# Editing a helical minibinder against a Frankiaceae HEPN protein

The target was a HEPN domain-containing protein from Frankiaceae, possibly just one domain of it. The site was a largely helical surface where many arginines surrounded a strip of small and hydrophobic residues.

Target sequence: MSVMTPLEWQSVASERSRDAEVLHQAERSLAAAYMAWYTVECLAKALIAARGGTPPTGSGAGHDLALLLDLAGFRRSDFSVDIRTHYEQRTVGMRYEYEGTERHREQFRAAVDLAGRLTTRLRRVSARRDR

Starting binder, 90 residues: EDEDLLDLEDDEFNNFMLQFDFFADDNDGDLEAAKEDIKSYFKSLIDDLLDDDDDDDDDDDAEVEAEYTDIFEDMFEEIEAVFRRRRRRR

Backbone model:
């Protein structure tokens, strides 16, 4: 498999963000959160690639948000305890939940927070590379 | 015309729209309180960028801070206008 560019990863993240937004507006909180976490994964991979690394894409490491954020250049202290709790506890198993709308809204919000941080950092890193 | 920076600014805008909506909901529709929340978020983003710098003597940190402050203020003015239009149309 060829290595995806930062722009390709960012494009996937943008599409998942649009998916998450549609689901959120339709009050599909679990699905919105699930897609928003994929946005975070893809943005972290874009940032890893933009820094010259090779983002993990396997079934284990490719979904390990704590690992991805570390490889993307973030320290755990860069995030509040609340945000860390959400991304460290996120598993693909959340897709089997069917109750807990408030918890799902909290997950979506945490993912949106992280996506904003990653997008801003990616823009800064991209600007450095153009210098 | 195909600048990565421009695409990322659109993604940032949409992201901040979602966050402002959450901040407004937290404050029971008090947009002034929500404005303080998103300003705090912007500050944390800028702090993250400054923490990642090479520590050169050139005022790069001040330039980065000023640049992103302007960007986020411009974005927020647009965001606030959208939310004010929504409230007027009810």
């Amino acid at each position: 498999m060829s290595v995806m560019t930062p722009l390709e990863w960012q494009s996937v993240a943008s599409e998942r963000s649009r998916d998450a937004e549609v689901l959120h507006q339709a009050e599909r909180s679990l699905a919105a959160a699930y897609m928003a976490w994929y946005t975070v994964e893809c943005l972290a991979k874009a940032l890893i690639a933009a820094r010259g690394g090779t983002p993990p894409t396997g079934s284990g490491a490719g979904h390990d948000l704590a690992l991805l954020l570390d490889l993307a250049g973030f320290r755990r202290s860069d995030f509040s305890v609340d945000i860390r709790t959400h991304y460290e506890q996120r598993t693909v198993g959340m897709r089997y939940e069917y109750e807990g709308t408030e918890r799902h809204r909290e997950q979506f919000r945490a993912a949106v927070d992280l996506a904003g941080r990653l997008t801003t950092r990616l823009r800064r890193v991209s600007a450095r590379r153009d210098r | 015309e195909d600048e990565d920076l421009l695409d990322l600014e659109d993604d940032e805008f949409n992201n901040f729209m979602l966050q402002f909506d959450f901040f407004a909901d937290d404050n029971d529709g008090d947009l002034e309180a929500a404005k303080e929340d998103i300003k705090s978020y912007f500050k944390s983003l800028i702090d993250d960028l400054l923490d990642d710098d090479d520590d050169d003597d050139d005022d790069d940190d001040a330039e980065v801070e000023a640049e992103y402050t302007d960007i986020f203020e411009d974005m927020f003015e647009e965001i606030e206008a959208v939310f004010r239009r929504r409230r007027r149309r009810r």

All structures and effects on binding here were computed rather than measured, so they may be mistaken. Each mutant was made from and compared with the reference, meaning the best design up to that point.

## E12H and Y68T

Binder Glu12 touched target Thr119 and Thr120 and formed a salt bridge with Arg123, while binder Tyr68 lay against target Thr120, Arg123 and Arg124. With histidine and threonine in their places, the mutant ranked far worse.

It could not be placed reliably on the target. Losing a salt bridge and an aromatic surface around the same arginine may have been too much, though neither edit was tested alone.

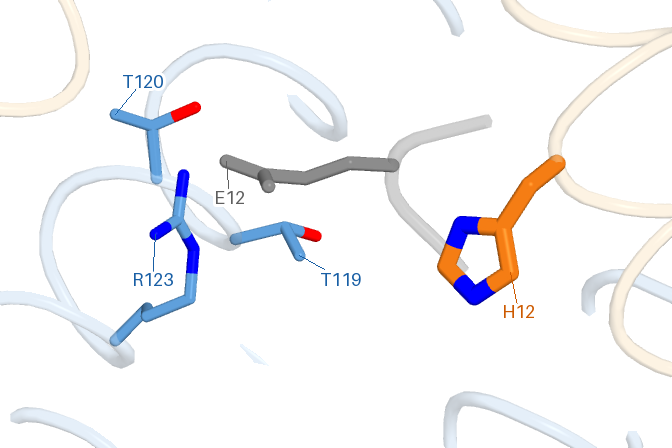
E12H overlaid on the reference pose near target Thr119, Thr120 and Arg123, with the old side chain gray, the new one orange and target residues blue. Each close-up shows one of several predicted models, with close polar atoms joined by dashes; the text goes by what most predictions agree on, which may be fewer bonds.

## D4E, L18F and V64D

Binder Leu18 rested on target Phe108 and Val112, whereas binder Asp4 and Val64 only grazed target Leu7 and Arg124, respectively. The mutant was predicted to bind much more weakly.

Phe18 additionally reached target Ser17, Thr39 and Ala115, Asp64 paired with target Arg124 and Arg128, and Glu4 had no lasting partner. However, binder Asn15 lost its hydrogen bond to the target Val112 backbone, and binder Leu8 left target Thr119. The first helix may have sat less well despite the added contacts.

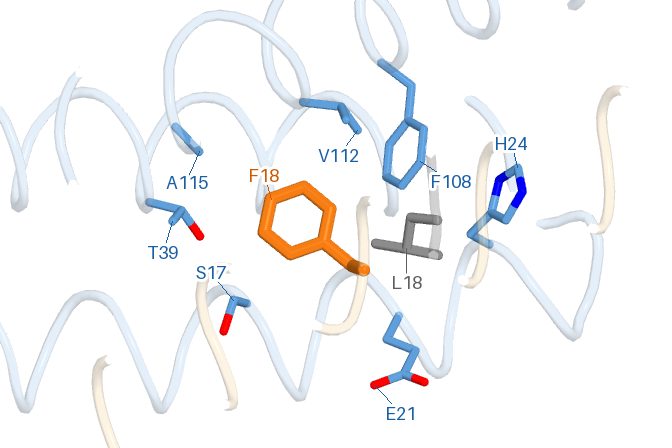
L18F among target Ser17, Thr39, Phe108, Val112 and Ala115.

## D11L, N14R and L18F

Binder Asp11 hydrogen-bonded to target Gln10 and Ser14, binder Asn14 had no regular partner, and Leu18 lay on target Phe108 and Val112. This combination ranked better and became the reference.

Leu11 covered target Ala13 and Ser14. Arg14 hydrogen-bonded to target Ser17 and formed a salt bridge with Glu21, despite the nearby positive charge of target Arg18. Phe18 spanned target Glu21, His24, Phe108 and Val112. Broader coverage of the target's first helix probably helped. Since L18F also appeared in the previous mutant, it did not guarantee a gain by itself.

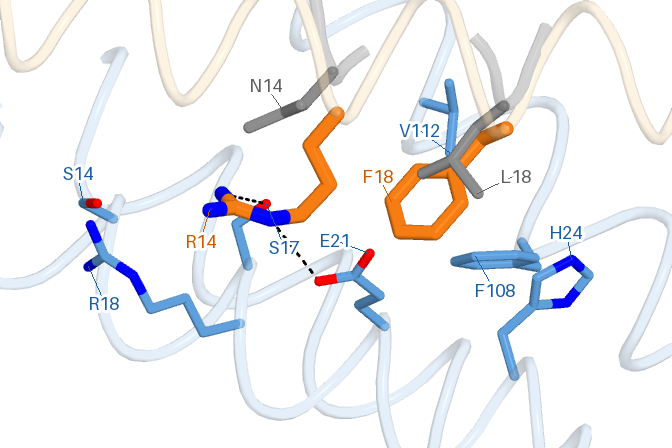
L18F and N14R beside target Ser17, Arg18, Glu21, His24, Phe108 and Val112.

## L45Y and D53N

Binder Leu45 sat against target Gly116 and Arg117, and Asp53 paired with target Arg75. Changing them to tyrosine and asparagine was predicted to be harmful.

Tyr45 added hydrogen bonds to target Thr120 and the nearby backbone, but Asn53 lost the salt bridge, and binder Asn15 and Gln19 lost contacts with target Val112. The larger ring may have disturbed a close fit, or the missing charge may have mattered.

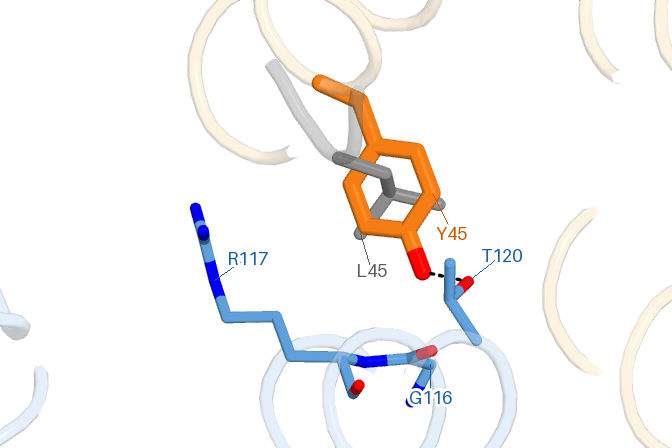
L45Y against target Gly116, Arg117 and Thr120.

## E9I, L11V and F18A

Binder Glu9 brushed target Arg123, Leu11 covered target Ala13 and Ser14, and Phe18 occupied the patch around target Phe108. The mutant ranked far below the reference.

No dependable binding pose emerged. Shrinking two hydrophobic side chains at the interface plausibly removed much of the first helix's grip, although E9I could have contributed.

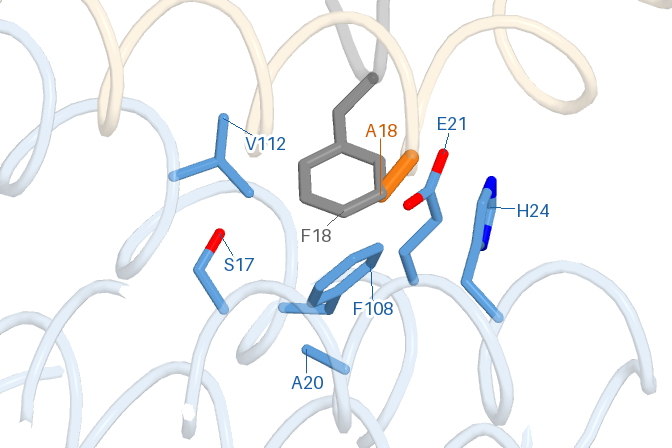
F18A overlaid on the reference pose near target Glu21, His24, Phe108 and Val112.

## E9H, L45N and D55E

Binder Leu45 contacted target Gly116 and Arg117, while Glu9 and Asp55 of the binder only skimmed target Arg123 and Arg128. Predicted binding was weaker after these edits.

His9 remained marginal, Glu55 had no stable contact, and Asn45 scarcely reached target Arg117. Together with L45Y, this suggested that a medium-sized nonpolar side chain suited position 45, though both mutants carried other edits.

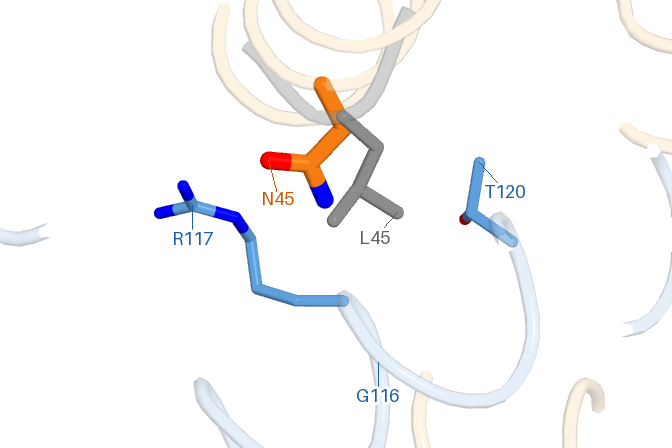
L45N near target Gly116, Arg117 and Thr120.

## L8H and Q19R

Binder Leu8 nestled against target Thr119, Leu122 and Arg123, and Gln19 touched target Val112. The pair of edits ranked worse.

Arg19 kept its contact and gained a salt bridge to target Asp113, but His8 merely grazed target Gln10. The new charge pair apparently could not repay the loss of leucine's packing.

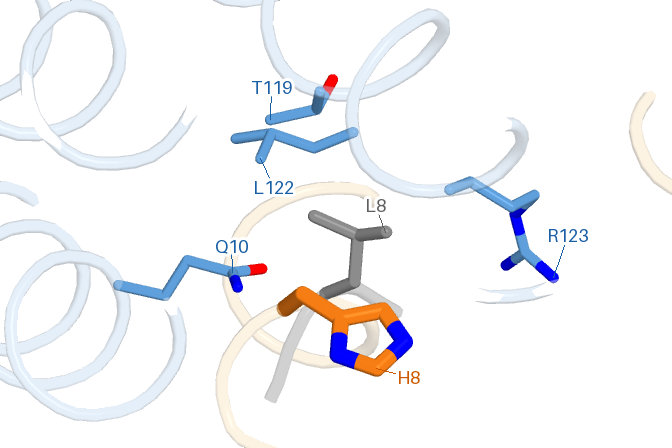
L8H with target Gln10, Thr119, Leu122 and Arg123.

## D21T and D54N

Binder Asp21 hydrogen-bonded to target His24, and Asp54 formed a salt bridge with target Arg51. Neutralizing both was predicted to be harmless but brought no gain, so the reference stayed.

Thr21 lost contact, and Asn54 only brushed target Arg51 and Gly73. Exposed polar pairs compete with water and may have been worth little here. A new bridge from binder Asp51 to target Arg75 could also have compensated.

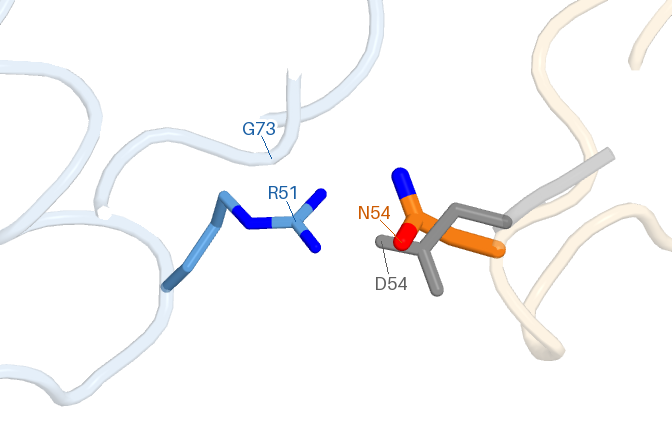
D54N beside target Arg51 and Gly73.

## D4E, N15D and F76L

Binder Asp4 paired with target Arg129, Asn15 hydrogen-bonded to the backbone of target Val112, and binder Phe76 made no consistent target contact. The mutant ranked about level and was not kept.

Glu4 leaned on target Leu7, while Asp15 touched target Val112 and Ala115 and hydrogen-bonded to the Gly116 backbone. One backbone bond seemed to substitute for another.

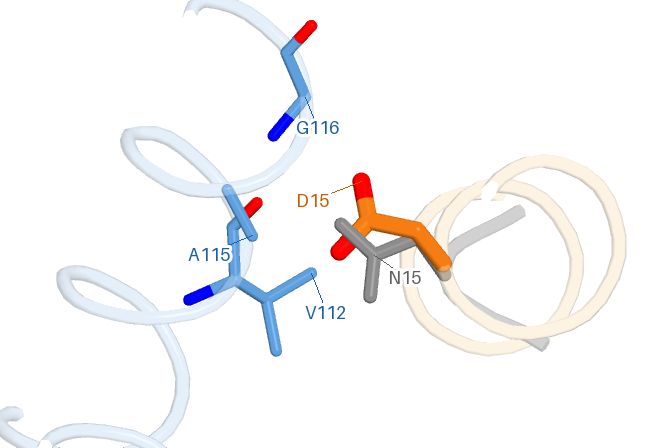
N15D near target Val112, Ala115 and Gly116.

## L11F and D52G

Binder Leu11 lay over target Ala13 and Ser14, and Asp52 bridged target Arg121 and Arg124. This mutant was predicted to bind more weakly.

Phe11 extended to target Ser17, Thr39, Leu43 and Ala115, but Gly52 made no lasting contact, and binder Leu8 and Leu45 each lost some packing. Possible causes included the missing salt bridges, glycine's poor helix propensity and displacement by the bigger ring.

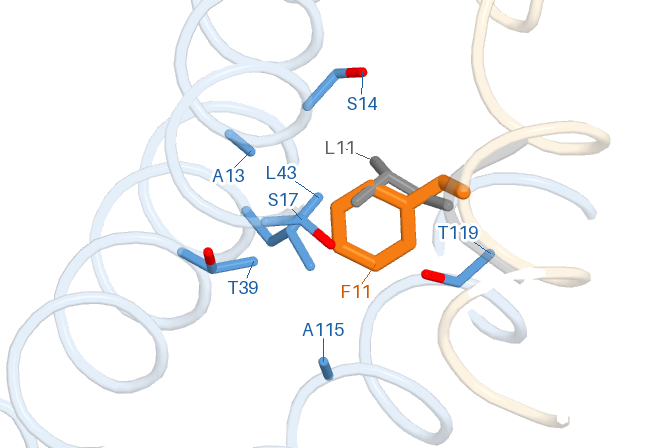
L11F among target Ala13, Ser14, Ser17, Thr39, Leu43 and Ala115.

## E12L and L49V

Binder Glu12 touched target Thr119 and paired with Arg123, while binder Leu49 rested on target Thr120 and Arg124. The mutant was predicted to bind more tightly, and both edits joined D11L, N14R and L18F in the reference.

Leu12 lay on target Thr119, and Val49 met target Thr120, Arg121 and Arg124. Binder Leu5 also gained target Ser126 and Ala127. The Glu12 salt bridge was thus dispensable in this setting. A nonpolar residue at 12 and a smaller one at 49 may have let the helices settle better, but their effects were not separated.

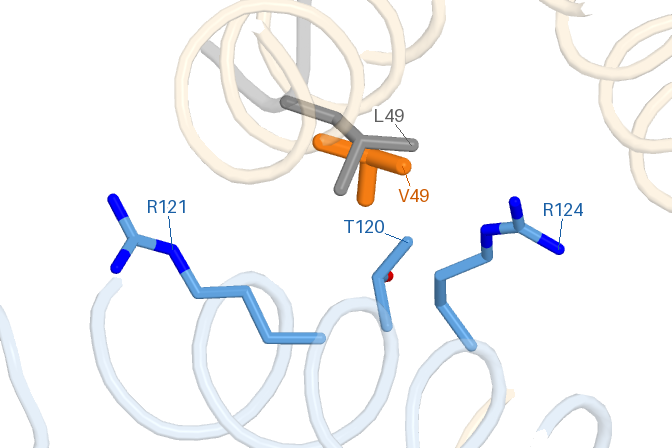
L49V against target Thr120, Arg121 and Arg124.

## L12M and D26A

Binder Leu12 contacted target Thr119, and Asp26 formed a salt bridge with target Arg109. Swapping in methionine and alanine left the ranking about the same, and the reference stood.

Met12 touched target Thr119 and Arg123, while Ala26 lost its partner. Position 12 seemed to accept either flexible hydrophobic residue, though added packing could have masked a cost at 26.

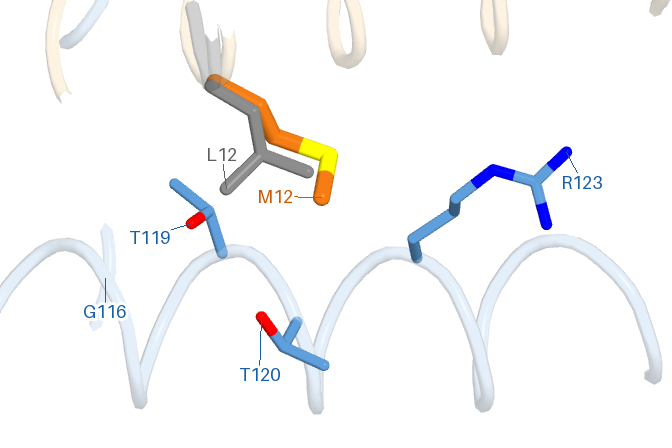
L12M with target Gly116, Thr119, Thr120 and Arg123.

## E1N, D25E and Y41F

The backbone of binder Glu1 hydrogen-bonded to target Asp130. Binder Asp25 just reached target Arg105, and Tyr41 skimmed the surface around target Asp113. The edits were predicted to be neutral and were not carried forward.

Glu25 gained a salt bridge to target Arg105, while Asn1 and Phe41 made only glancing contacts. These positions were probably peripheral.

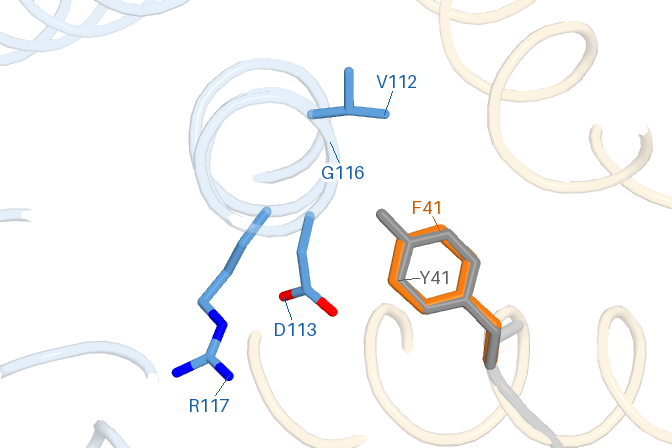
Y41F near target Val112, Asp113, Gly116 and Arg117.

## D57A, E67L and Y68K

Binder Asp57 sat in a loop without a regular partner, and Glu67 paired with target Arg123. Binder Tyr68 covered target Thr120, Arg123 and Arg124, hydrogen-bonding to both arginine residues. The mutant ranked worse.

Leu67 touched target Thr120, but neither Ala57 nor Lys68 held a contact. Lysine was probably unwelcome among arginines, and the lost salt bridge may have added to the cost. Both mutants that removed Tyr68 fell behind, implicating its ring without isolating it.

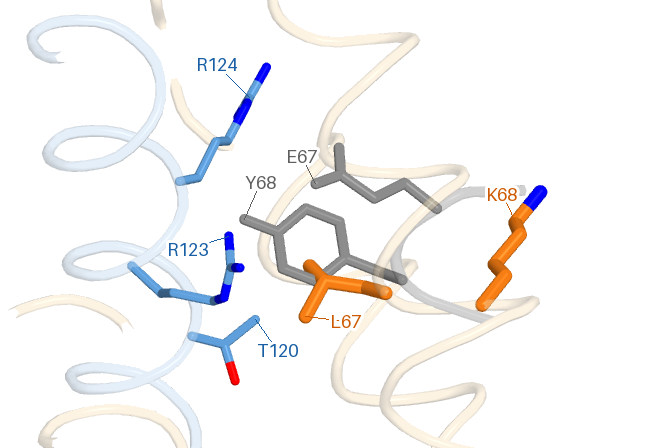
Y68K and E67L beside target Thr120, Arg123 and Arg124.

## F22A and E67D

Binder Phe22 lay across target Phe108, Arg109 and Val112, and Glu67 bridged to target Arg123. Shortening both made little difference to predicted binding, so the reference was retained.

Ala22 kept only target Arg109, and Asp67 lost its bridge. The contacts did not clearly explain this tolerance, although binder Asp25 gained a bridge to target Arg109. The result pointed further toward Tyr68, rather than Glu67, as the previous mutant's main loss.

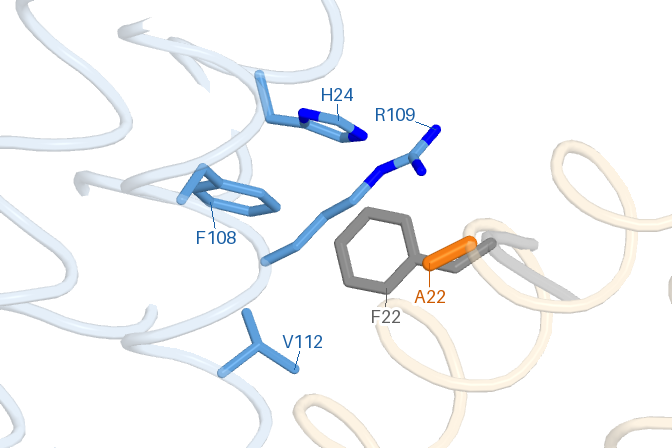
F22A with target His24, Phe108, Arg109 and Val112.

## D4E and D10E

Binder Asp4 touched target Leu7 and hydrogen-bonded through its backbone to target Gln10, while binder Asp10 paired with target Arg18. The mutant with both acids lengthened ranked about the same and was not adopted.

Those contacts all survived, and Glu4 added a hydrogen bond to target Ser126. Side-chain length apparently mattered little at these positions.

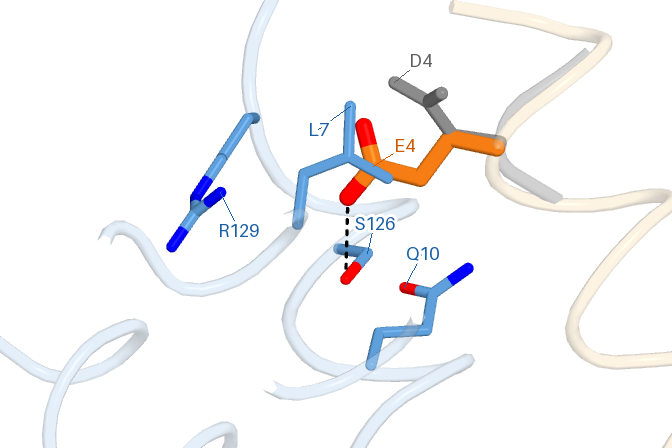
D4E near target Leu7, Gln10, Ser126 and Arg129.

## The resulting design and what the target wants

The best design was the E12L and L49V mutant, which also carried D11L, N14R and L18F. It ranked far better than the start and had a confidently predicted interface.

Final sequence: EDEDLLDLEDLLFRNFMFQFDFFADDNDGDLEAAKEDIKSYFKSLIDDVLDDDDDDDDDDDAEVEAEYTDIFEDMFEEIEAVFRRRRRRR

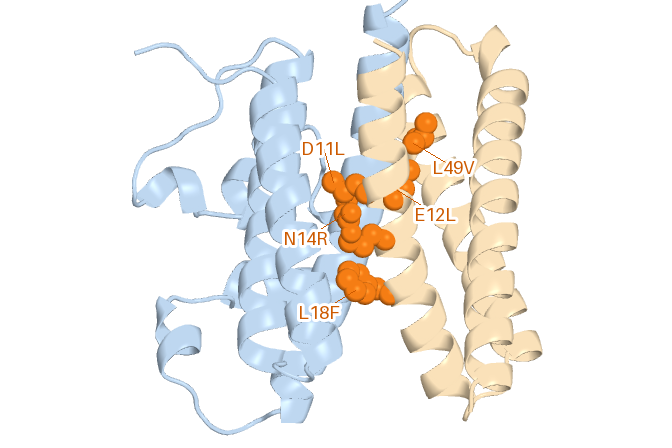
The whole final complex, with the target pale blue, the binder pale orange and side chains that differ from the start as orange spheres.

The predictions favored a hydrophobic stripe on the binder's first helix: Leu8 at target Thr119 and Leu122, Leu11 at target Ala13 and Leu43, leucine or methionine at 12, and Phe18 at target Phe108 and Val112. Beside it, binder Arg14 paired with target Glu21, and a small polar residue at 15 bonded to the target backbone.

On the other helices, they favored aliphatic Leu45 and Val49 and aromatic Tyr68 against the target stretch from Arg117 to Arg124, with binder Asp48, Asp52 and Asp53 meeting the surrounding arginines. Binder positions 21, 22, 25, 26 and 41 tolerated the replacements tried.

Because edits always came in groups, single-position preferences remained inferences. The predictions argued against shrinking binder positions 11 and 18 together, putting polar residues at 8 or 45, putting rings at 11 or 45, removing the acids at 52 or 53, and replacing Tyr68. Extra contacts often failed to pay off when existing packing was lost.